Engineer: The target is large ribosomal subunit protein uL22 from Verrucomicrobiae.

Target sequence: MEVQAVTKNVRIAPRKAREVMRQISGLPVEEAQALLQYIPRKAARLIFKTLKSAVANAEDQARVGNLNLNTAKLRVSRAEIGAGIAIKRMRTRARGAASVIKKRTSHISIVVSDDANSSREPQSKSKSTSKSKSAAKAKAKAKA

Starting minibinder: DFEFDYEFYAEFFDYYEREAIRFMRRAIRRLRREGIDINSPEFRRRVYREFYRFMYEFLAEEEQ

Predicted complex (target, then binder):
């Protein structure tokens, strides 16, 4: 079972949201929910709401299909932040010139699954990038 | 419960976000393995108490 929830155009910058989202990817849903409650970030609260929706969707899908869902077996199989629309605001500068500020938004997409392998696309043809120009190479030199 | 200094807590996250989140993830996983109910007040109290100790120990090492 793999179930998604998406919240579009959430009033949070994608960079800030991605910082939190990286921390919950792959975690059991119960641990992810707990972690998000301890993080003192607006993004954590917004992501928590979408995660709750994904879990509720999974429970609803199981009820409709007469399936036994064990919430303890659900994990965050995918957690992604997309760039949403930018909201433009006019602001008058002190010299009377107008300027535009952009308020960024994000799309929060969370997939929960009780099948740990279903979200694993072949992410990678990527070889271990840590071998060539990664932080790990820099770290090895510092250690020496 | 003591009055939790939320401003200090939030400020620590602002400066040392990676370290703070790493500690939180490890603490949550460990306490769950110990069998403490993740939704219980005891779990919450243990996480905050251990995190506070971590913050002060971390900052003391930074001053050395």
């Amino acid at each position: 079972m793999e179930v998604q929830a998406v919240t579009k155009n959430v009033r949070i910058a994608p960079r800030k949201a991605r910082e939190v989202m990286r921390q919950i990817s792959g975690l059991p849903v119960e641990e992810a929910q707990a972690l998000l409650q301890y993080i003192p970030r607006k993004a954590a609260r917004l992501i928590f709401k979408t995660l709750k929706s994904a879990v509720a969707n999974a429970e609803d899908q199981a009820r409709v299909g007469n399936l036994n869902l064990n919430t303890a077996k659900l994990r965050v199989s995918r957690a992604e932040i997309g760039a949403g629309i930018a909201i433009k605001r006019m602001r008058t500068r002190a010299r009377g010139a107008a300027s535009v500020i952009k308020k960024r938004t994000s799309h929060i997409s969370i997939v929960v699954s009780d099948d740990a392998n279903s979200s694993r696309e072949p992410q990678s043809k990527s070889k271990s990038t840590s071998k060539s120009k990664s932080a790990a190479k820099a770290k090895a030199k510092a250690k020496a | 419960d003591f009055e939790f200094d939320y401003e200090f807590y939030a400020e620590f996250f602002d400066y040392y976000e990676r370290e703070a989140i790493r500690f939180m993830r490890r603490a949550i996983r460990r306490l769950r393995r110990e069998g403490i109910d993740i939704n219980s007040p005891e779990f919450r109290r243990r996480v905050y108490r251990e995190f506070y100790r971590f913050m002060y120990e971390f900052l003391a090492e930074e001053e050395q």

Analyst: All structures and binding effects here are computed estimates, untested by experiment.

Engineer: Would you expect D14W with I21K to loosen the binder's hold?

Analyst: Yes, the predicted hold loosens sharply. In the starting design, binder Asp14 on helix 1 forms a salt bridge with target Arg41, while Ile21 on helix 2 rests against target Gln23 and Ile39. The mutant has no reliable placement. Losing the bridge or putting charge beside Ile39 could be responsible.

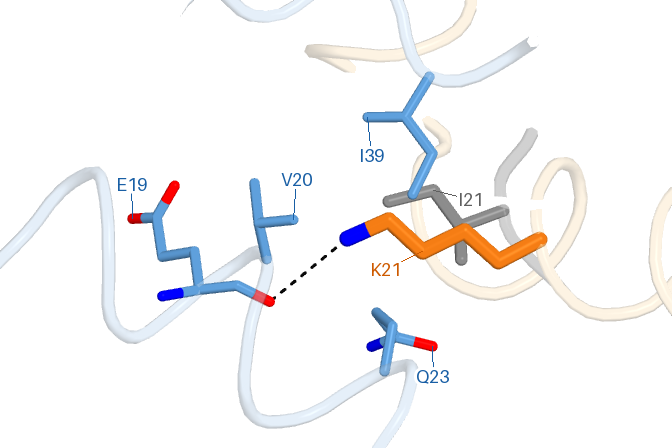
I21K near target Glu19, Gln23 and Ile39, with the old side chain gray, the new one orange and target residues blue. Throughout, dashed lines are the polar contacts of just the one model drawn; a bond that most other predictions lack is treated as absent in the text.

Engineer: How would you describe the impact of Y9W, I21H and R32K?

Analyst: Negative, by prediction. Binder Tyr9 hydrogen-bonds to target Tyr38's backbone and touches Pro40, and binder Arg32 pairs with target Glu30 and Glu31. Tryptophan lacks tyrosine's hydroxyl, and histidine makes position 21 more polar, but the mutant's pose is too uncertain to assign blame.

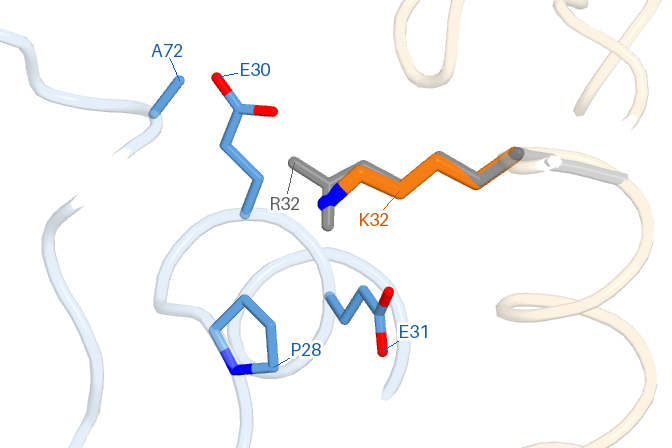
R32K near target Glu30 and Glu31, overlaid on the earlier pose.

Engineer: What's the binding verdict on A10K, R25M and I28D?

Analyst: Unfavorable: much weaker predicted binding, with no dependable pose. Binder Ala10 touches target Pro40, and binder Arg25 hydrogen-bonds to target Gln23. Binder Ile28 nestles among target Glu31, Ala34, Leu35 and Tyr38, where aspartate would bury charge near another acid. Any of the three changes could contribute.

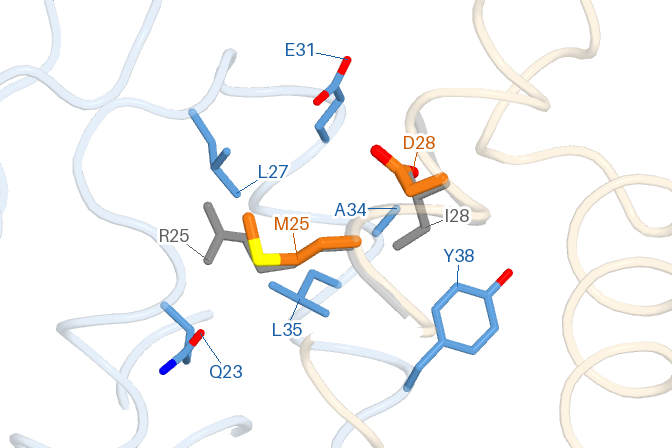
I28D and R25M near target Gln23, Glu31, Leu35 and Tyr38, overlaid on the earlier pose.

Engineer: Is V47S worth synthesizing for tighter binding?

Analyst: No, it is expected to bind worse. Binder Val47 on helix 3 lies against target Tyr38. The serine mutant can't be placed confidently, suggesting that this ring needs a nonpolar neighbor here.

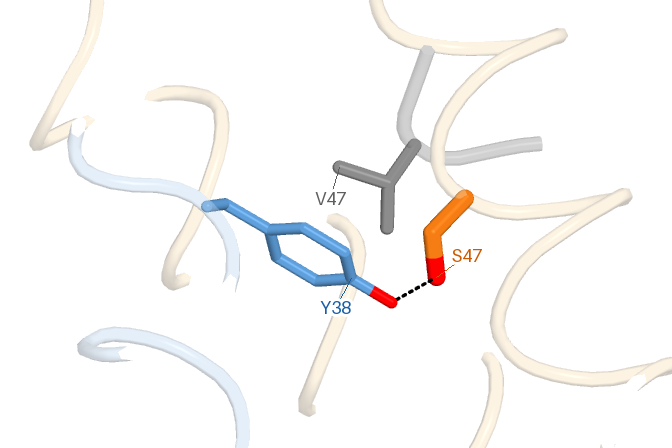
V47S beside target Tyr38.

Engineer: Is R32K alone predicted to improve on the current lead, still the starting design?

Analyst: No, they come out roughly equal. Lysine keeps the salt bridges to target Glu30 and Glu31, so either positive side chain seems to serve. The earlier loss with R32K therefore probably came from Y9W, I21H or both.

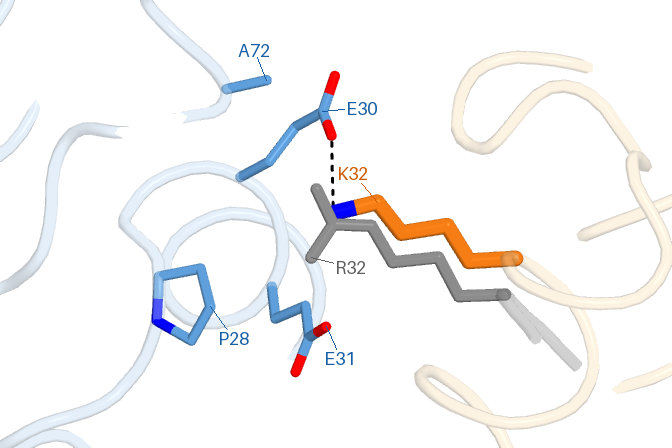
R32K beside target Glu30 and Glu31.

Engineer: If built, would I28N beat the current lead?

Analyst: Probably not; it is predicted to fall far short, with no convincing pose. Asparagine is uncharged and close to isoleucine in size, so polarity itself seems unwelcome against target Ala34, Leu35 and Tyr38.

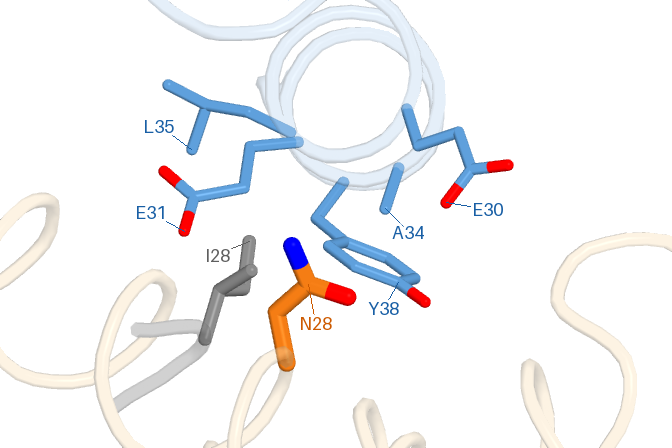
I28N among target Glu31, Ala34, Leu35 and Tyr38.

Engineer: Would Y6L loosen the hold?

Analyst: No, the modeled hold is about the same. Binder Tyr6 only grazes target Pro40, so little seems lost when leucine makes no lasting contact. Binder Arg25 picks up target Leu27, without net benefit.

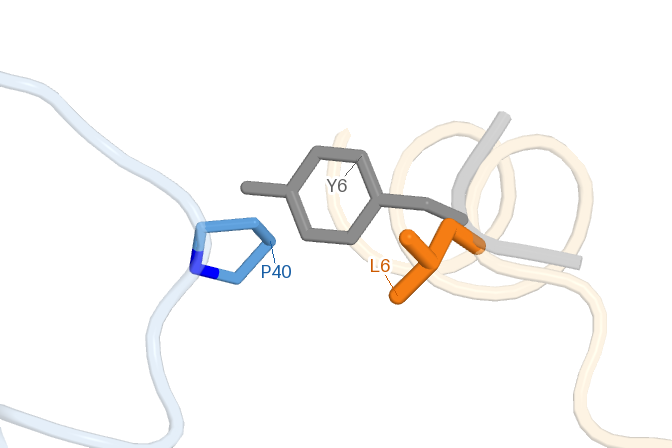
Y6L near target Pro40.

Engineer: What impact do A10L, I21E and R44Y have together?

Analyst: Strongly negative in the prediction, leaving no trustworthy pose. Leucine may crowd target Pro40, glutamate brings charge toward target Ile39, and tyrosine replaces binder Arg44 against target Tyr38. These effects can't be separated, though every mutant so far with a polar residue at binder position 21 fares worse.

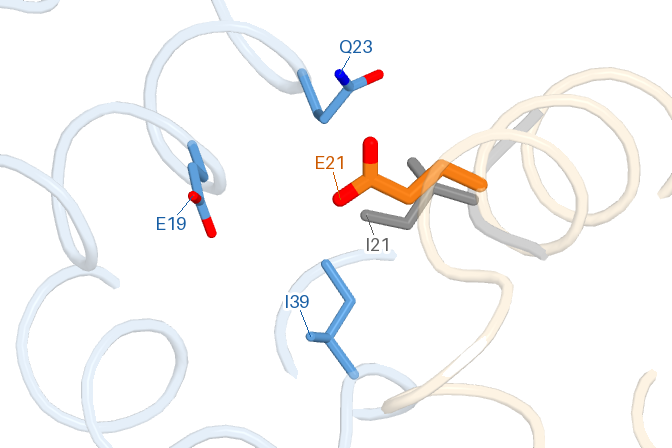
I21E near target Glu19, Gln23 and Ile39, overlaid on the earlier pose.

Engineer: And the verdict on F13L with E17D?

Analyst: Unfavorable: computed binding is far weaker and the pose unresolved. Binder Phe13 covers target Ile39 and Pro40, and its backbone hydrogen-bonds to Arg41. Binder Glu17 also pairs with that arginine, despite lying near target Glu19. Both replacements are smaller and may not reach their partners.

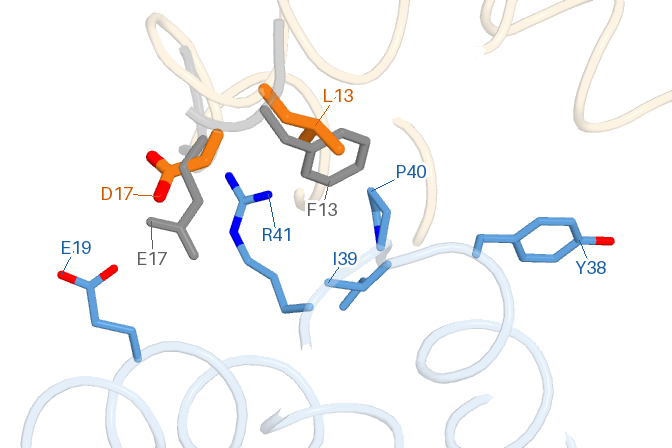
F13L and E17D near target Glu19, Ile39, Pro40 and Arg41.

Engineer: Is M24L worth making?

Analyst: Yes, predicted binding improves, and it becomes the current lead. Binder Met24 on helix 2 contacts target Tyr38, whereas leucine reaches both Tyr38 and Leu35. Its branched shape probably fits this hydrophobic patch more fully.

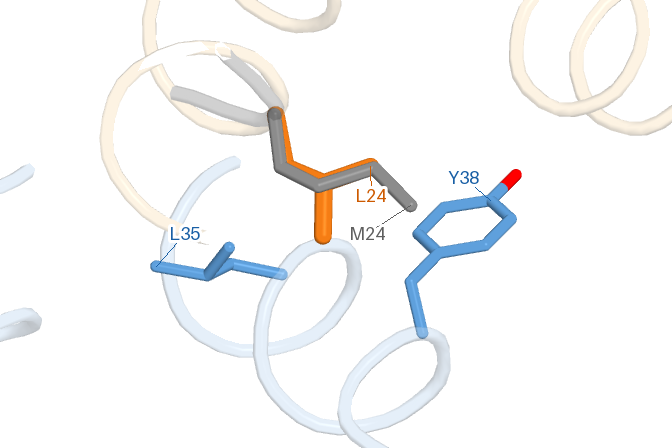
M24L beside target Leu35 and Tyr38.

Engineer: Is F13R with I38V predicted to be an improvement?

Analyst: No, it is a large modeled step backward, with no settled pose. Arginine replaces the binder's ring on target Ile39 and Pro40, bringing like charge near Arg41. Valine trims the binder's loop residue touching target Glu30 and Ala34. I suspect F13R, but neither is isolated.

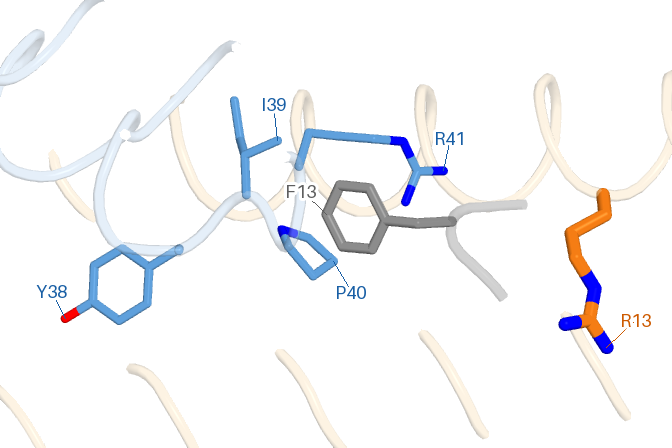
F13R near target Ile39, Pro40 and Arg41, overlaid on the earlier pose.

Engineer: Would R32H with I38T beat the current lead?

Analyst: Yes, according to the prediction, and both changes carry forward. Binder His32 replaces the salt bridges to target Glu30 and Glu31 with hydrogen bonds, while Thr38 only brushes target Glu30 and Ala34. The pose shifts, so the gain may reflect a better overall seating.

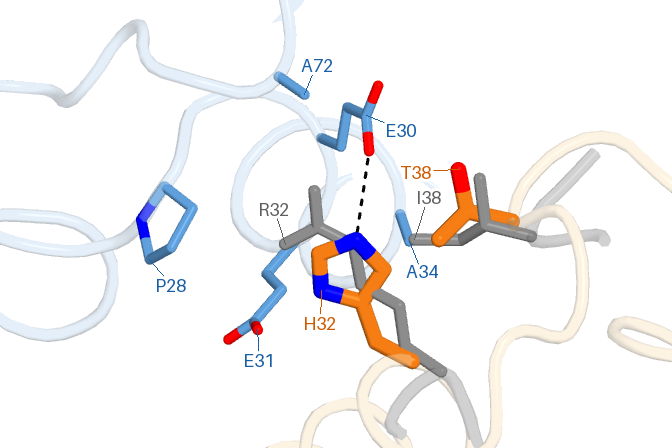
R32H and I38T near target Glu30, Glu31 and Ala34.

Engineer: Would you expect F2P to loosen the hold?

Analyst: No, the predicted hold is essentially unchanged, so the lead stays. Position 2 lies in the binder's opening loop, where neither residue steadily touches the target.

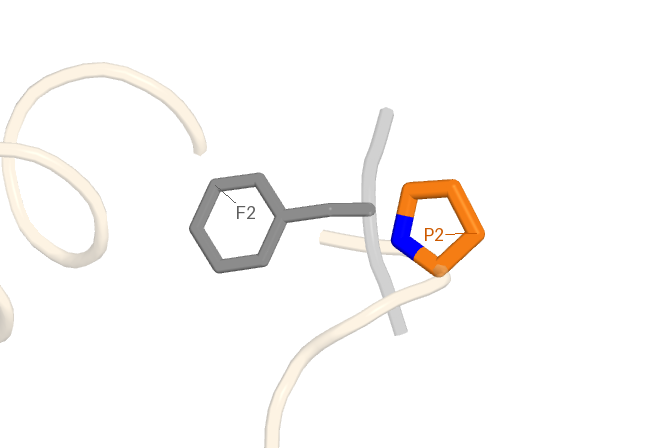
F2P, with no target residue close enough to draw.

Engineer: How would you describe the impact of F8Y with F51M?

Analyst: Positive, by prediction, making this the current lead. These positions, on binder helices 1 and 3, have no persistent target contact before or after, so contacts don't explain the gain.

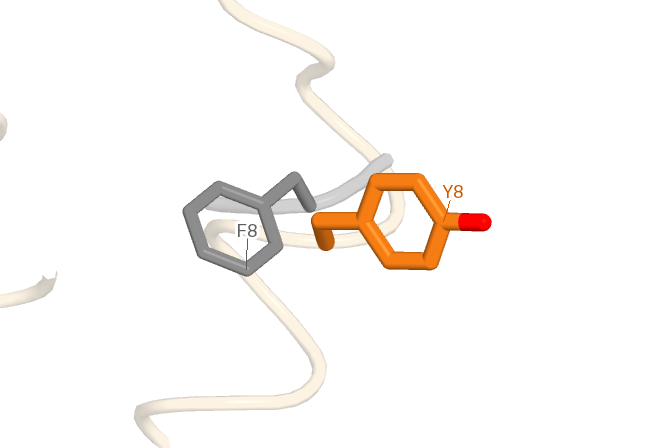
F8Y, with no target residue within drawing range.

Engineer: What's the verdict on E11R, I21L and I28V?

Analyst: Favorable: stronger predicted binding, and all three are kept. Position 11 stays off the interface, and binder Leu21 retains target Gln23 and Ile39. Binder Val28 keeps target Glu31 and Leu35 but gives up Ala34 and Tyr38.

Elsewhere, binder Arg25 gains a hydrogen bond to target Gln23's backbone, binder Arg29 meets target Leu27, and binder Thr38 settles against target Ala34. Smaller, still nonpolar valine may let helix 2 sit closer, but the credit belongs to the set.

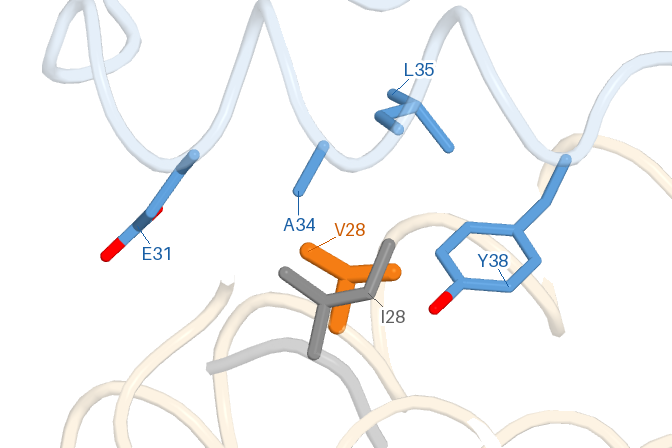
I28V near target Glu31, Ala34, Leu35 and Tyr38.

Engineer: Is L21M with R44K worth synthesizing?

Analyst: No, it is expected to bind worse. Binder Met21 still touches target Gln23 and Ile39, and Lys44 still touches target Tyr38. However, binder Arg25 loses its bond to Gln23's backbone, and binder Arg29 loses both target Leu27 and a salt bridge to Glu31. Either change may subtly displace helix 2.

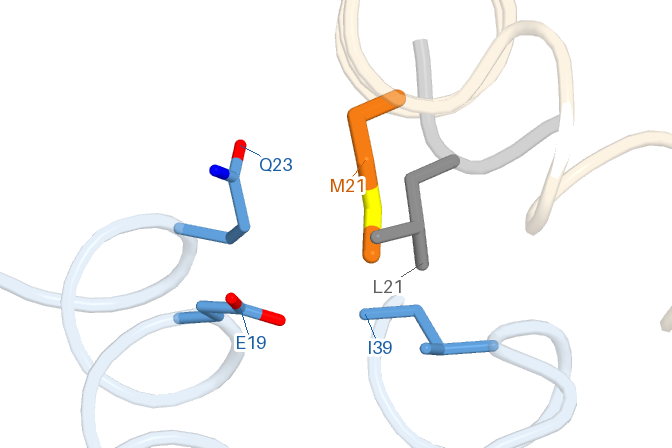
L21M near target Glu19, Gln23 and Ile39.

Engineer: Is F2P with A27L predicted to improve on the current lead?

Analyst: Yes, it is a modeled improvement and takes the lead. Neither position steadily contacts the target, and binder Tyr6 loses target Pro40, so contacts offer no explanation. F2P alone was neutral in an earlier lead, which tentatively points to A27L, perhaps through packing within the binder.

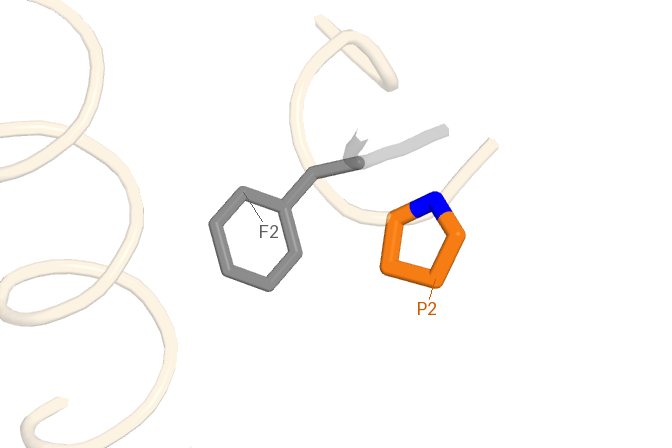
F2P, with the old binder overlaid on the new pose and no target residue close enough to draw.

Engineer: If built, would Y48F beat the current lead?

Analyst: Probably not; they are predicted to be even. Both rings rest on target Tyr38 from binder helix 3, so the hydroxyl appears dispensable.

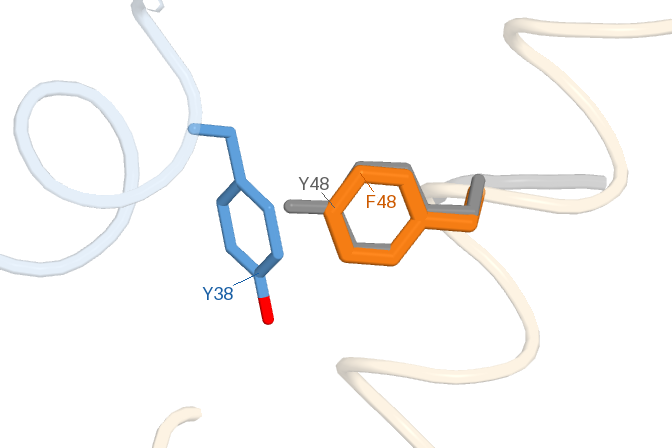
Y48F beside target Tyr38.

Engineer: Would R44Y on its own loosen the hold?

Analyst: No, the computed hold is about the same, and Arg44 stays. Both side chains lie against target Tyr38, suggesting that packing matters more than charge here. That makes A10L or I21E the likelier cause of the earlier loss involving R44Y.

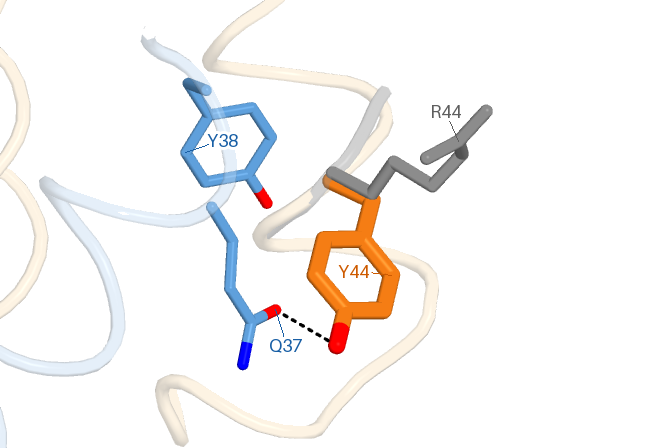
R44Y beside target Gln37 and Tyr38.

Engineer: Which design is best overall?

Analyst: The one carrying F2P, F8Y, E11R, I21L, M24L, A27L, I28V, R32H, I38T and F51M. It has a confidently modeled interface and far better predicted binding than the start.

Final sequence: DPEFDYEYYARFFDYYEREALRFLRRLVRRLHREGIDTNSPEFRRRVYREMYRFMYEFLAEEEQ

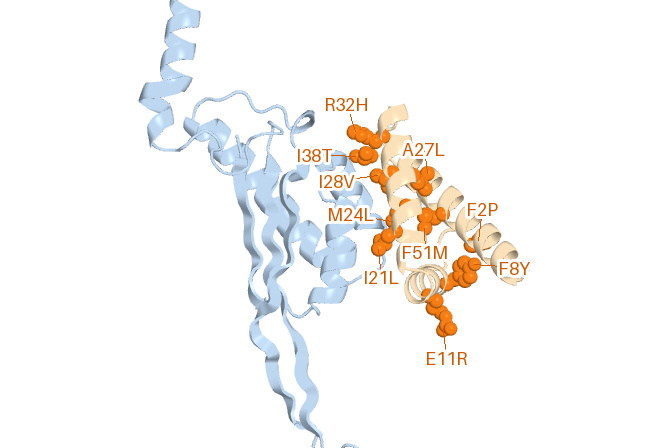
The final complex, with the target pale blue, the binder pale orange and side chains that differ from the start as orange spheres.

Engineer: What does this target want from a binder?

Analyst: The predictions favor a nonpolar center. Binder Leu21 meets target Ile39, binder Leu24 and Val28 cover target Leu35, and binder Leu24, Phe43, Arg44, Val47 and Tyr48 surround target Tyr38. Position 44 also accepts tyrosine, and 48 phenylalanine.

On one side, they favor keeping binder Tyr9, Ala10 and Phe13 on target Pro40, with acidic Asp14 and Glu17 facing target Arg41, though these were changed only in combinations. On the other, they favor polar partners: binder Arg25 for target Gln23, Arg29 for Glu31, and His32 for Glu30 and Glu31.

They argue against polar replacements at binder positions 28 and 47 and, on evidence from combined changes only, against polar residues at 21 or giving up the ring at 13.